The target is the Mis18 domain of Mis18-alpha from the galago Otolemur garnettii, a protein involved in maintaining centromeres.

Target sequence: PLVFLCSGCRRPLGDSLSWVTNQEDTNCILLRSVSCNVSVDKEQKLSKREKENGCILETLYCAGCSLNLGYVYRCTPRDLDSKRDLFCLSVEAIESYIL

The binder is a nanobody (VHH) of 117 residues, with this starting sequence: QWQLVESGGGLVQAGGSLRLSCTASGFTYSIYRMGWYRQTAGNEREWVAFILDFGLTFYADSVKGRFTISRDNAKNTVYLQMNSLKPEDTAVYYCAARAGGRRELSWGQGTPVTVSS

Computed backbone of the complex, before any changes:
């Protein structure tokens, strides 16, 4: 299994047991759950992506170093229900560690 | 001191194939991400494809289905197999890598690819 680490401070953010899929057009991985090192900014934002019209997002930050990690899907239209409450971690913001 | 050494560029007719290679050396930590960007004159450098150290691959829409990225972690080498080449693929192709502990990409010198019609 893999552990995903913050690229800024290397705190563990999640692991491959929670890994659902990847999202190529945003260069991220989607996880079912994350560690307590991931903080959520409760200010909600509308997705700007055409494919995600109607999605509401909350921004993710590293609790240790404040690096922007991506976002979590909070509200989704019916055809995107599979994404609701999934954590989208940018592959640019993370590193991997193999157990 | 790190190095990224690219090879495999050249001139090819439309519909043809090329395979680019890039070998990384001198990095203190393992290399998390390796990949390729390309640039034409007067334009911004464009992302093409990258691969993470655990094998996950990402491709730009313009190359999906035609280009394949792979890596050999034992050799610190990334490959880009470019099939069904089109004249619009003409560019200088740059190897890019991000090692653990670093936030920014390291860049190769670039290898030119010309696809003639």
């Amino acid at each position: 299994p893999l552990v995903f680490l913050c690229s800024g401070c290397r705190r563990p953010l999640g692991d491959s047991l929670s890994w659902v899929t990847n999202q190529e057009d945003t260069n991220c991985i989607l996880l079912r759950s994350v560690s307590c090192n991931v903080s959520v900014d409760k200010e909600q934002k509308l997705s700007k992506r055409e494919k995600e019209n109607g999605c509401i997002l909350e921004t993710l930050y590293c609790a240790g170093c404040s690096l922007n990690l991506g976002y979590v899907y909070r509200c989704t239209p019916r055809d995107l229900d599979s994404k609701r409450d999934l954590f989208c971690l940018s592959v640019e913001a993370i590193e991997s560690y193999i157990l | 001191q790190w190095q990224l050494v690219e090879s495999g560029g050249g001139l090819v007719q439309a519909g043809g194939s090329l395979r680019l290679s890039c070998t990384a050396s001198g990095f203190t930590y393992s290399i998390y991400r390796m990949g390729w960007y390309r640039q034409t004159a007067g334009n911004e450098r464009e992302w093409v494809a990258f691969i993470l150290d655990f094998g996950l691959t990402f491709y730009a829409d313009s190359v999906k289905g035609r280009f394949t990225i792979s890596r050999d972690n034992a050799k610190n080498t990334v490959y880009l197999q470019m099939n069904s080449l089109k004249p619009e693929d003409t560019a200088v192709y740059y190897c890019a890598a991000r090692a653990g502990g670093r936030r920014e990409l390291s860049w190769g010198q670039g290898t030119p690819v010309t696809v003639s019609s």

Residues are numbered sequentially along each chain, without an antibody numbering scheme. The site on the target includes V91 and E92 in a helix and the strand residues I94, E95 and S96 that follow. It extends to L2, F4, W19 and the stretch from N22 to I29, and to the loop residues S7, G8, R10 and L67.

Each candidate is made from the best design so far, the incumbent, and compared with it. All structures and outcomes here come from computation, with no experimental measurement.

## Candidate 1: R103->Q

R103->Q, in CDR3, is predicted to be neutral. The arginine rests against target L67, whereas the glutamine hydrogen bonds to the backbone of target S7. Elsewhere, binder W47 gains contact with target N27 and binder F54 loses target W19. These exchanges may simply offset one another, and the starting design remains the incumbent.

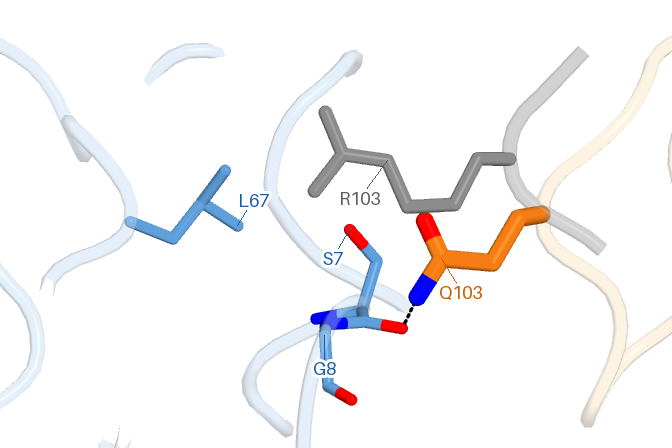
R103->Q near target S7, G8 and L67, with the old side chain in gray, the new one in orange and target residues in blue. Only one of the repeated predictions is pictured each time, with dashes for its possible hydrogen bonds; the discussion ignores those that don't recur across predictions.

## Candidate 2: G100->M

With G100->M in CDR3, the candidate comes out ahead in the prediction. Glycine has no side chain and only grazes target E95, while methionine lies against it. A glutamate has nonpolar carbons leading up to its charged tip, and covering them is a plausible source of the gain. This candidate becomes the incumbent.

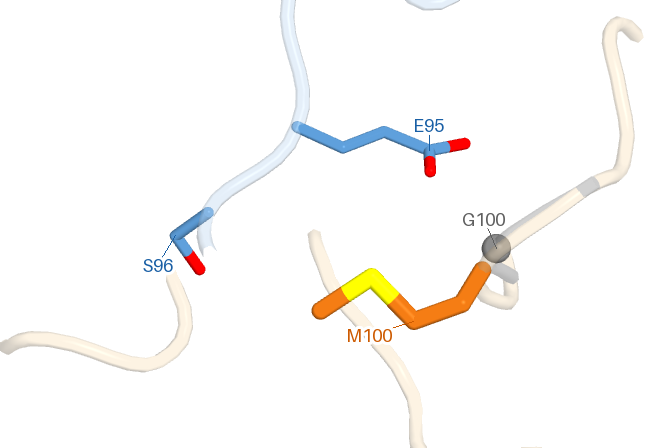
G100->M beside target E95 and S96.

## Candidate 3: T57->Y

T57->Y, in CDR2, is predicted to be tolerated, with no gain. The threonine sits at the very edge of target N22 and E24, and the tyrosine finds no lasting partner on the target. A larger side chain probably adds little when it has no surface to cover. The incumbent keeps T57.

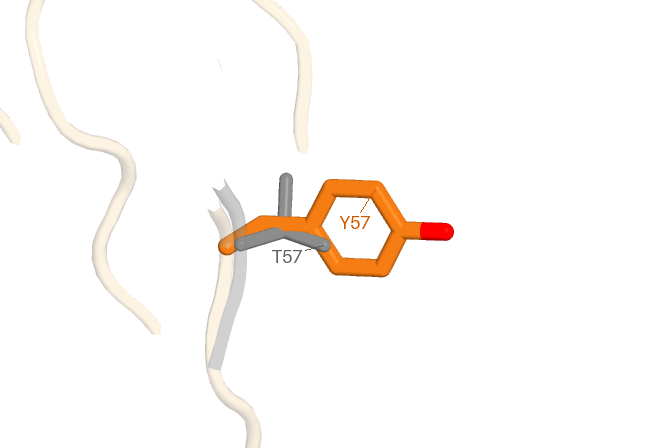
T57->Y, with no target residue near enough to be drawn.

## Candidate 4: Y32->F

Y32->F, in CDR1, gives a better predicted binder. Both rings lie along target I94, E95 and S96, but phenylalanine lacks the hydroxyl and gives up the hydrogen bond to the backbone of target V91. Binder R98 now bonds to that backbone instead. The inference is that the ring supplies the useful contact, and that the hydroxyl is dispensable when another donor can take its place. F32 is carried forward alongside M100.

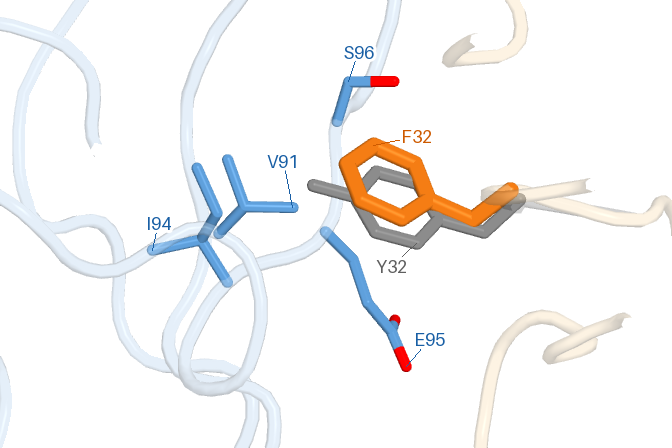
Y32->F among target V91, I94, E95 and S96.

## Candidate 5: M100->R

The candidate with M100->R comes out behind in the prediction. Arginine keeps the contact with target E95 and adds a hydrogen bond to the backbone of target S96, but it places a positive charge near target R10. Binder R98 also loses its salt bridge to E95, and binder W47 its contact with target N27. Repulsion between the arginines may contribute, since a side chain feels all the charges around it. M100 stays.

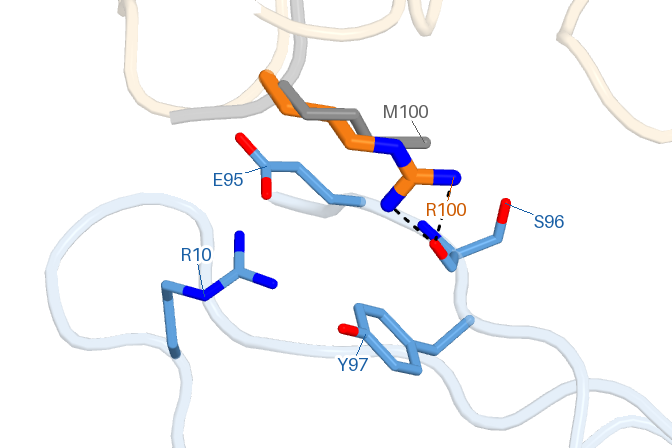
M100->R with target R10, E95, S96 and Y97.

## Candidate 6: M100->Q

M100->Q is predicted to be deleterious. Glutamine lies against target E95, as methionine does, and bonds to the backbone of target S96. Farther away, binder K64 gains packing against target E24 and binder L56 loses target W19. Because glutamine is uncharged, repulsion cannot be the whole story at position 100. A polar tip may cost more to take out of water than its hydrogen bond repays. The incumbent stands.

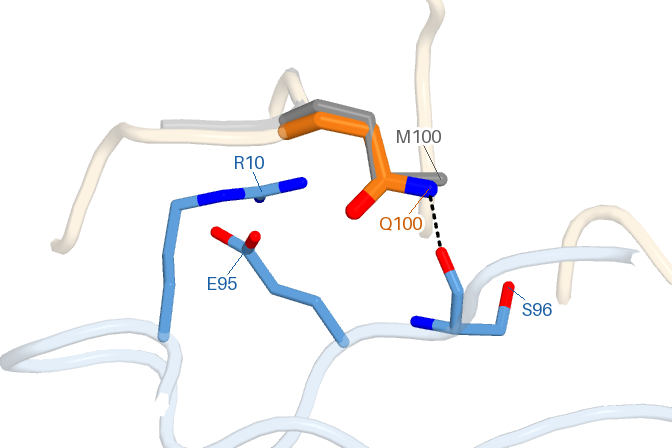
M100->Q near target R10, E95 and S96.

## Candidate 7: R103->M

R103->M leaves the prediction about level. In the incumbent, this arginine hydrogen bonds to target S7 and touches both S7 and L67. Methionine drops the bond but spreads over target S7, G8 and L67, while binder L52 and L56 lose their contacts with target V91 and W19, respectively. Charged, polar and nonpolar side chains have now fared alike here, which suggests a permissive position. R103 is retained.

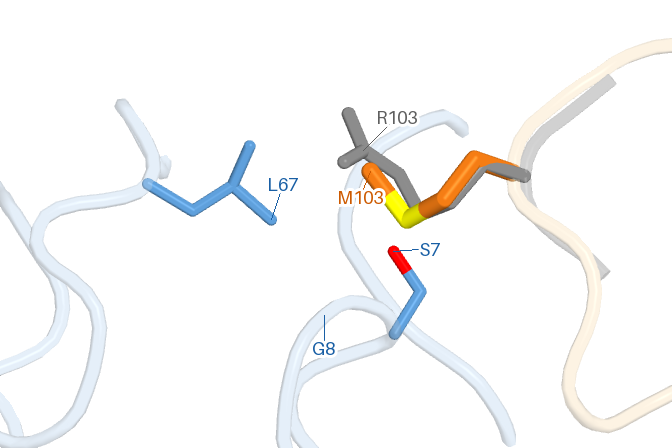
R103->M against target S7, G8 and L67.

## Candidate 8: F32->N

F32->N is predicted to be severely damaging. The phenylalanine spans target I94, E95 and S96, and with asparagine the binder can no longer be placed reliably on the target. There are therefore no new contacts to interpret. A small polar amide presumably cannot replace the broad face that the ring presents to this strand, and the edit is discarded.

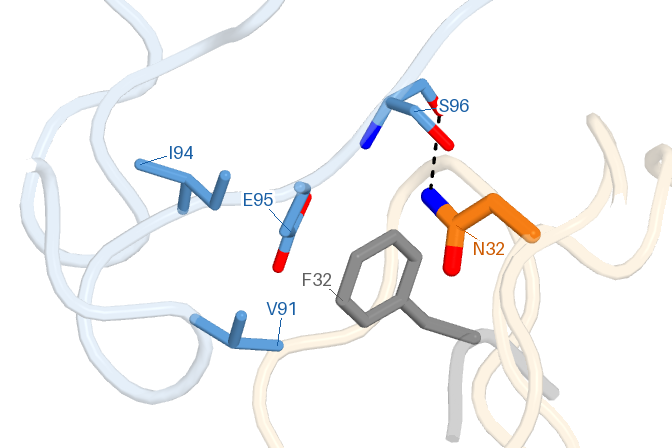
F32->N with target V91, I94, E95 and S96.

## Candidate 9: F58->H

F58->H, in CDR2, makes a much poorer predicted binder. Phenylalanine touches target N22, E24, N27, C28 and V91, joining two parts of the site. Histidine forms hydrogen bonds to N22 and N27 and still meets E24, but no longer reaches C28 or V91. Binder W47 also loses target N27. Although much of this patch is polar, it appears to value coverage by the larger, nonpolar ring above added hydrogen bonds. F58 remains.

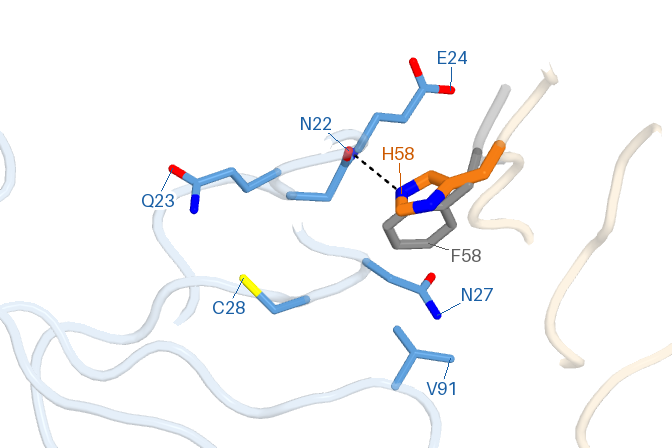
F58->H among target N22, Q23, E24, N27, C28 and V91.

## Candidate 10: R98->V

With R98->V in CDR3, the candidate falls far behind in the prediction. Arginine hydrogen bonds to the backbone of target V91 and I94 and forms a salt bridge with target E95. The valine variant yields no trustworthy model of the complex. Valine is short and its side chain has neither charge nor donors, so the likely cause is the loss of a polar anchor. The incumbent keeps R98.

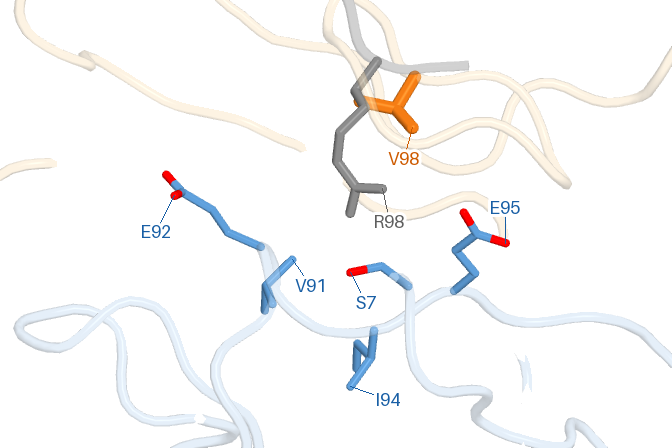
R98->V with target S7, V91, E92, I94 and E95.

## Candidate 11: R33->T + T57->A + L105->K

Together, R33->T + T57->A + L105->K are predicted to be slightly advantageous. In CDR1, R33 gives up its salt bridge to target E92, leaving a threonine that only brushes target V91. In CDR3, lysine replaces a leucine that has no persistent target contact and forms its own salt bridge to E92. In CDR2, the backbone hydrogen bond from T57 to target N22 goes, and alanine sits at the fringe of target N22 and E24.

Target E92 thus keeps a positive partner, supplied from a different loop. The small gain cannot be assigned to any single edit, and all three pass into the new incumbent.

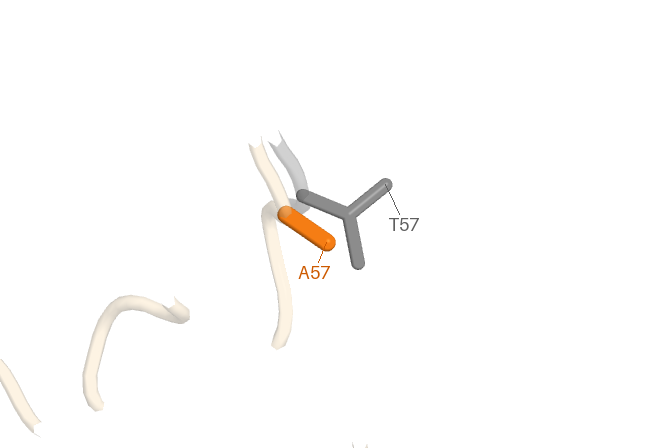
T57->A, with no target residue close enough to appear.

## Candidate 12: T33->S + M100->Q + K105->Y

The combination T33->S + M100->Q + K105->Y is predicted to be strongly deleterious. Serine loses the faint contact with target V91. Glutamine trades packing against target E95 for hydrogen bonds to target S96. Tyrosine touches and hydrogen bonds to target E92, but cannot preserve the salt bridge. Hydrogen bonds also vanish from the backbone of binder Y59 to target E24, and from binder R103 to target S7 and the E92 backbone.

M100->Q is already unfavorable alone, and leaving E92 without its charge partner may add to the cost, though the shares cannot be separated. None of these edits is kept.

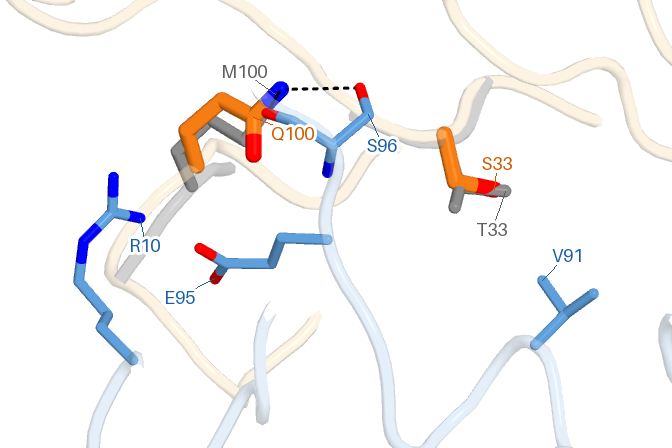
M100->Q and T33->S with target R10, V91, E95 and S96.

## Candidate 13: S30->P

S30->P, in CDR1, comes out slightly ahead in the prediction. Neither residue holds a contact with the target, and binder R103 loses a hydrogen bond to the backbone of target E92, so the contacts do not explain the result. Proline restricts the backbone and might steady the loop that carries F32, but that is conjecture. The edit joins the incumbent.

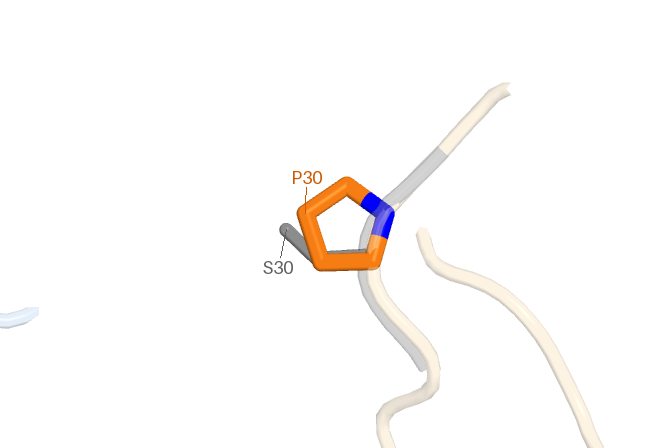
S30->P, with no target residue within drawing range.

## Candidate 14: M100->N

M100->N yields a poorer predicted binder. Asparagine still meets target E95 and adds a hydrogen bond to the backbone of target S96, while binder F54 loses contact with S96. Binder K64 gains packing against target E24, and binder R103 regains its bond to the target E92 backbone. As with glutamine, an amide seems a poor substitute for a nonpolar side chain, even when it finds a partner. M100 is kept.

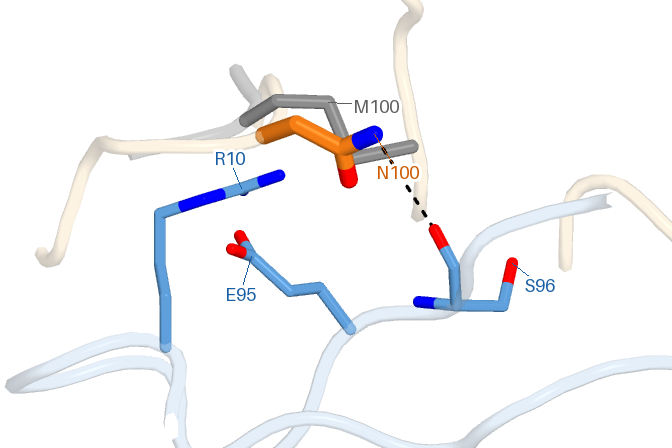
M100->N beside target R10, E95 and S96.

## Candidate 15: M100->R

Made on the present incumbent, M100->R is predicted to be highly damaging. Arginine again touches target E95, bonds to the backbone of target S96 and approaches the like charge of target R10. This time binder D53 loses its hydrogen bond to S96. New contacts from binder L56 to target I29 and binder F58 to target Q23, plus a salt bridge from binder D61 to target K51, do not compensate. A loss in two backgrounds supports a local mismatch, and the incumbent is unchanged.

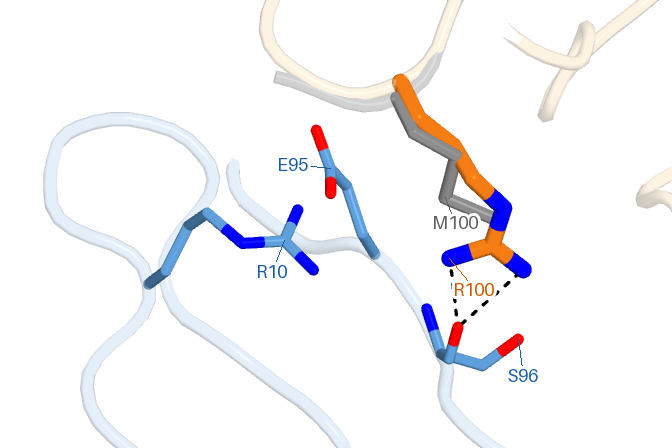
M100->R near target R10, E95 and S96.

## Candidate 16: G101->N

G101->N, in CDR3, is predicted to be neutral. Both residues hydrogen bond to target E95 through their own backbone, which probably explains why adding this side chain matters little. Binder R103 loses its contact with target L67 at no evident net cost. G101 stays in the incumbent.

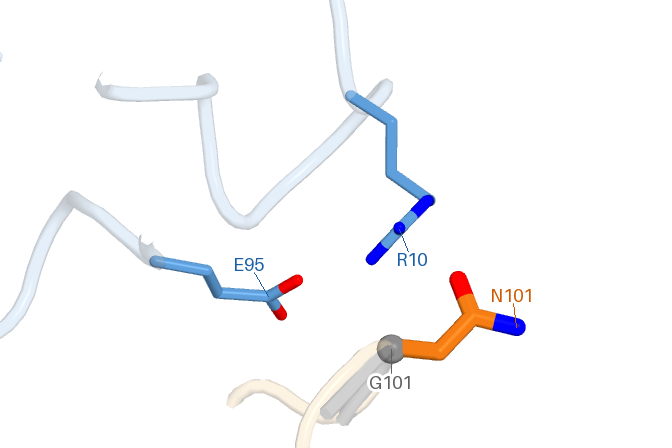
G101->N with target R10 and E95.

## Candidate 17: F32->L

The F32->L candidate comes out far behind in the prediction. Without the ring against target I94, E95 and S96, the modelled binder has no dependable position. Leucine is nonpolar, so hydrophobicity alone seems insufficient here. Read together with the asparagine variant, this points to a need for the size and flat shape of an aromatic ring. F32 is retained.

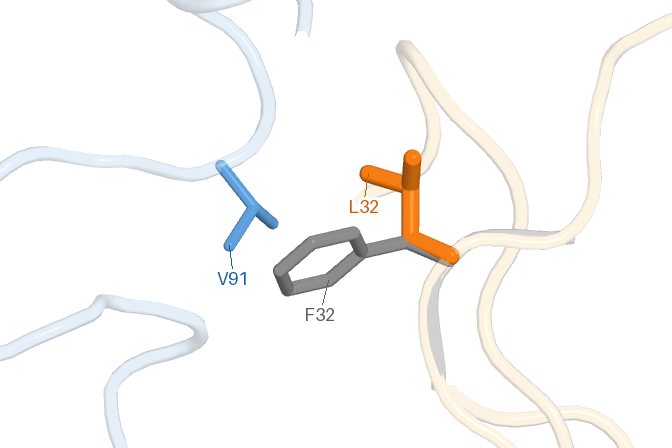
F32->L near target V91, with the old binder superimposed on the new pose.

## Candidate 18: F32->Y

F32->Y, a return to the starting residue, is predicted to be deleterious. Tyrosine touches target I94 and E95 but not S96, and recovers its hydrogen bond to the backbone of target V91. Binder R98 loses its own bond there, and both it and binder R103 bond to the backbone of target E92. This reverses the exchange at V91 seen in candidate 4, supporting the inference that the hydroxyl competes with R98. The edit is not kept.

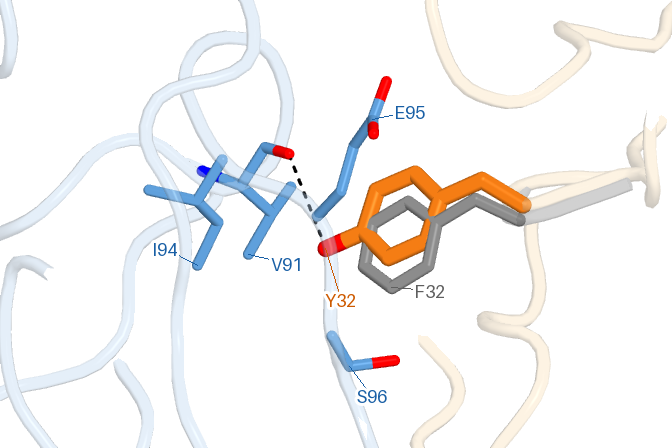
F32->Y among target V91, I94, E95 and S96.

## The final design and what the target wants

The best design overall is candidate 13, which differs from the start by S30->P + Y32->F + R33->T + T57->A + G100->M + L105->K. It is a far better predicted binder than the starting design, although confidence in its modelled interface is only moderate.

Final sequence: QWQLVESGGGLVQAGGSLRLSCTASGFTYPIFTMGWYRQTAGNEREWVAFILDFGLAFYADSVKGRFTISRDNAKNTVYLQMNSLKPEDTAVYYCAARAMGRREKSWGQGTPVTVSS

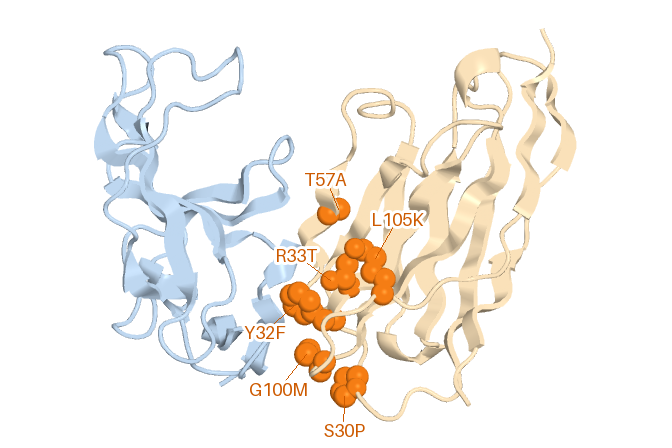
The whole final complex, with the target in pale blue, the binder in pale orange and the side chains that differ from the start as orange spheres.

The predictions favor a binder that closely engages the target segment from V91 to S96. At binder position 32 they favor phenylalanine, a plain aromatic ring laid along the strand. At 98 they favor arginine, which bonds to the backbone of target V91 and I94, and at 100 the nonpolar methionine against target E95. A positive partner for target E92 is present in every incumbent, finally as binder K105, although its contribution is never isolated.

In CDR2, the predictions favor phenylalanine at 58, reaching from target N22, E24 and N27 across to V91. Binder W47, F50, L52, F54 and L56 add packing, binder D53 bonds to target S96, and binder K64 pairs with target E24, but no edit tests these positions. Binder positions 57, 101 and 103 accept the substitutions tried, and proline at 30 is slightly favored.

The predictions argue against removing the ring at binder position 32 or giving it a hydroxyl, against histidine at 58, and against shortening R98 to valine. They also disfavor polar side chains at 100, including a positive charge beside target R10. At positions 32, 58 and 100 alike, the favored side chain is a nonpolar one that covers the target surface, even where an alternative offers an extra hydrogen bond.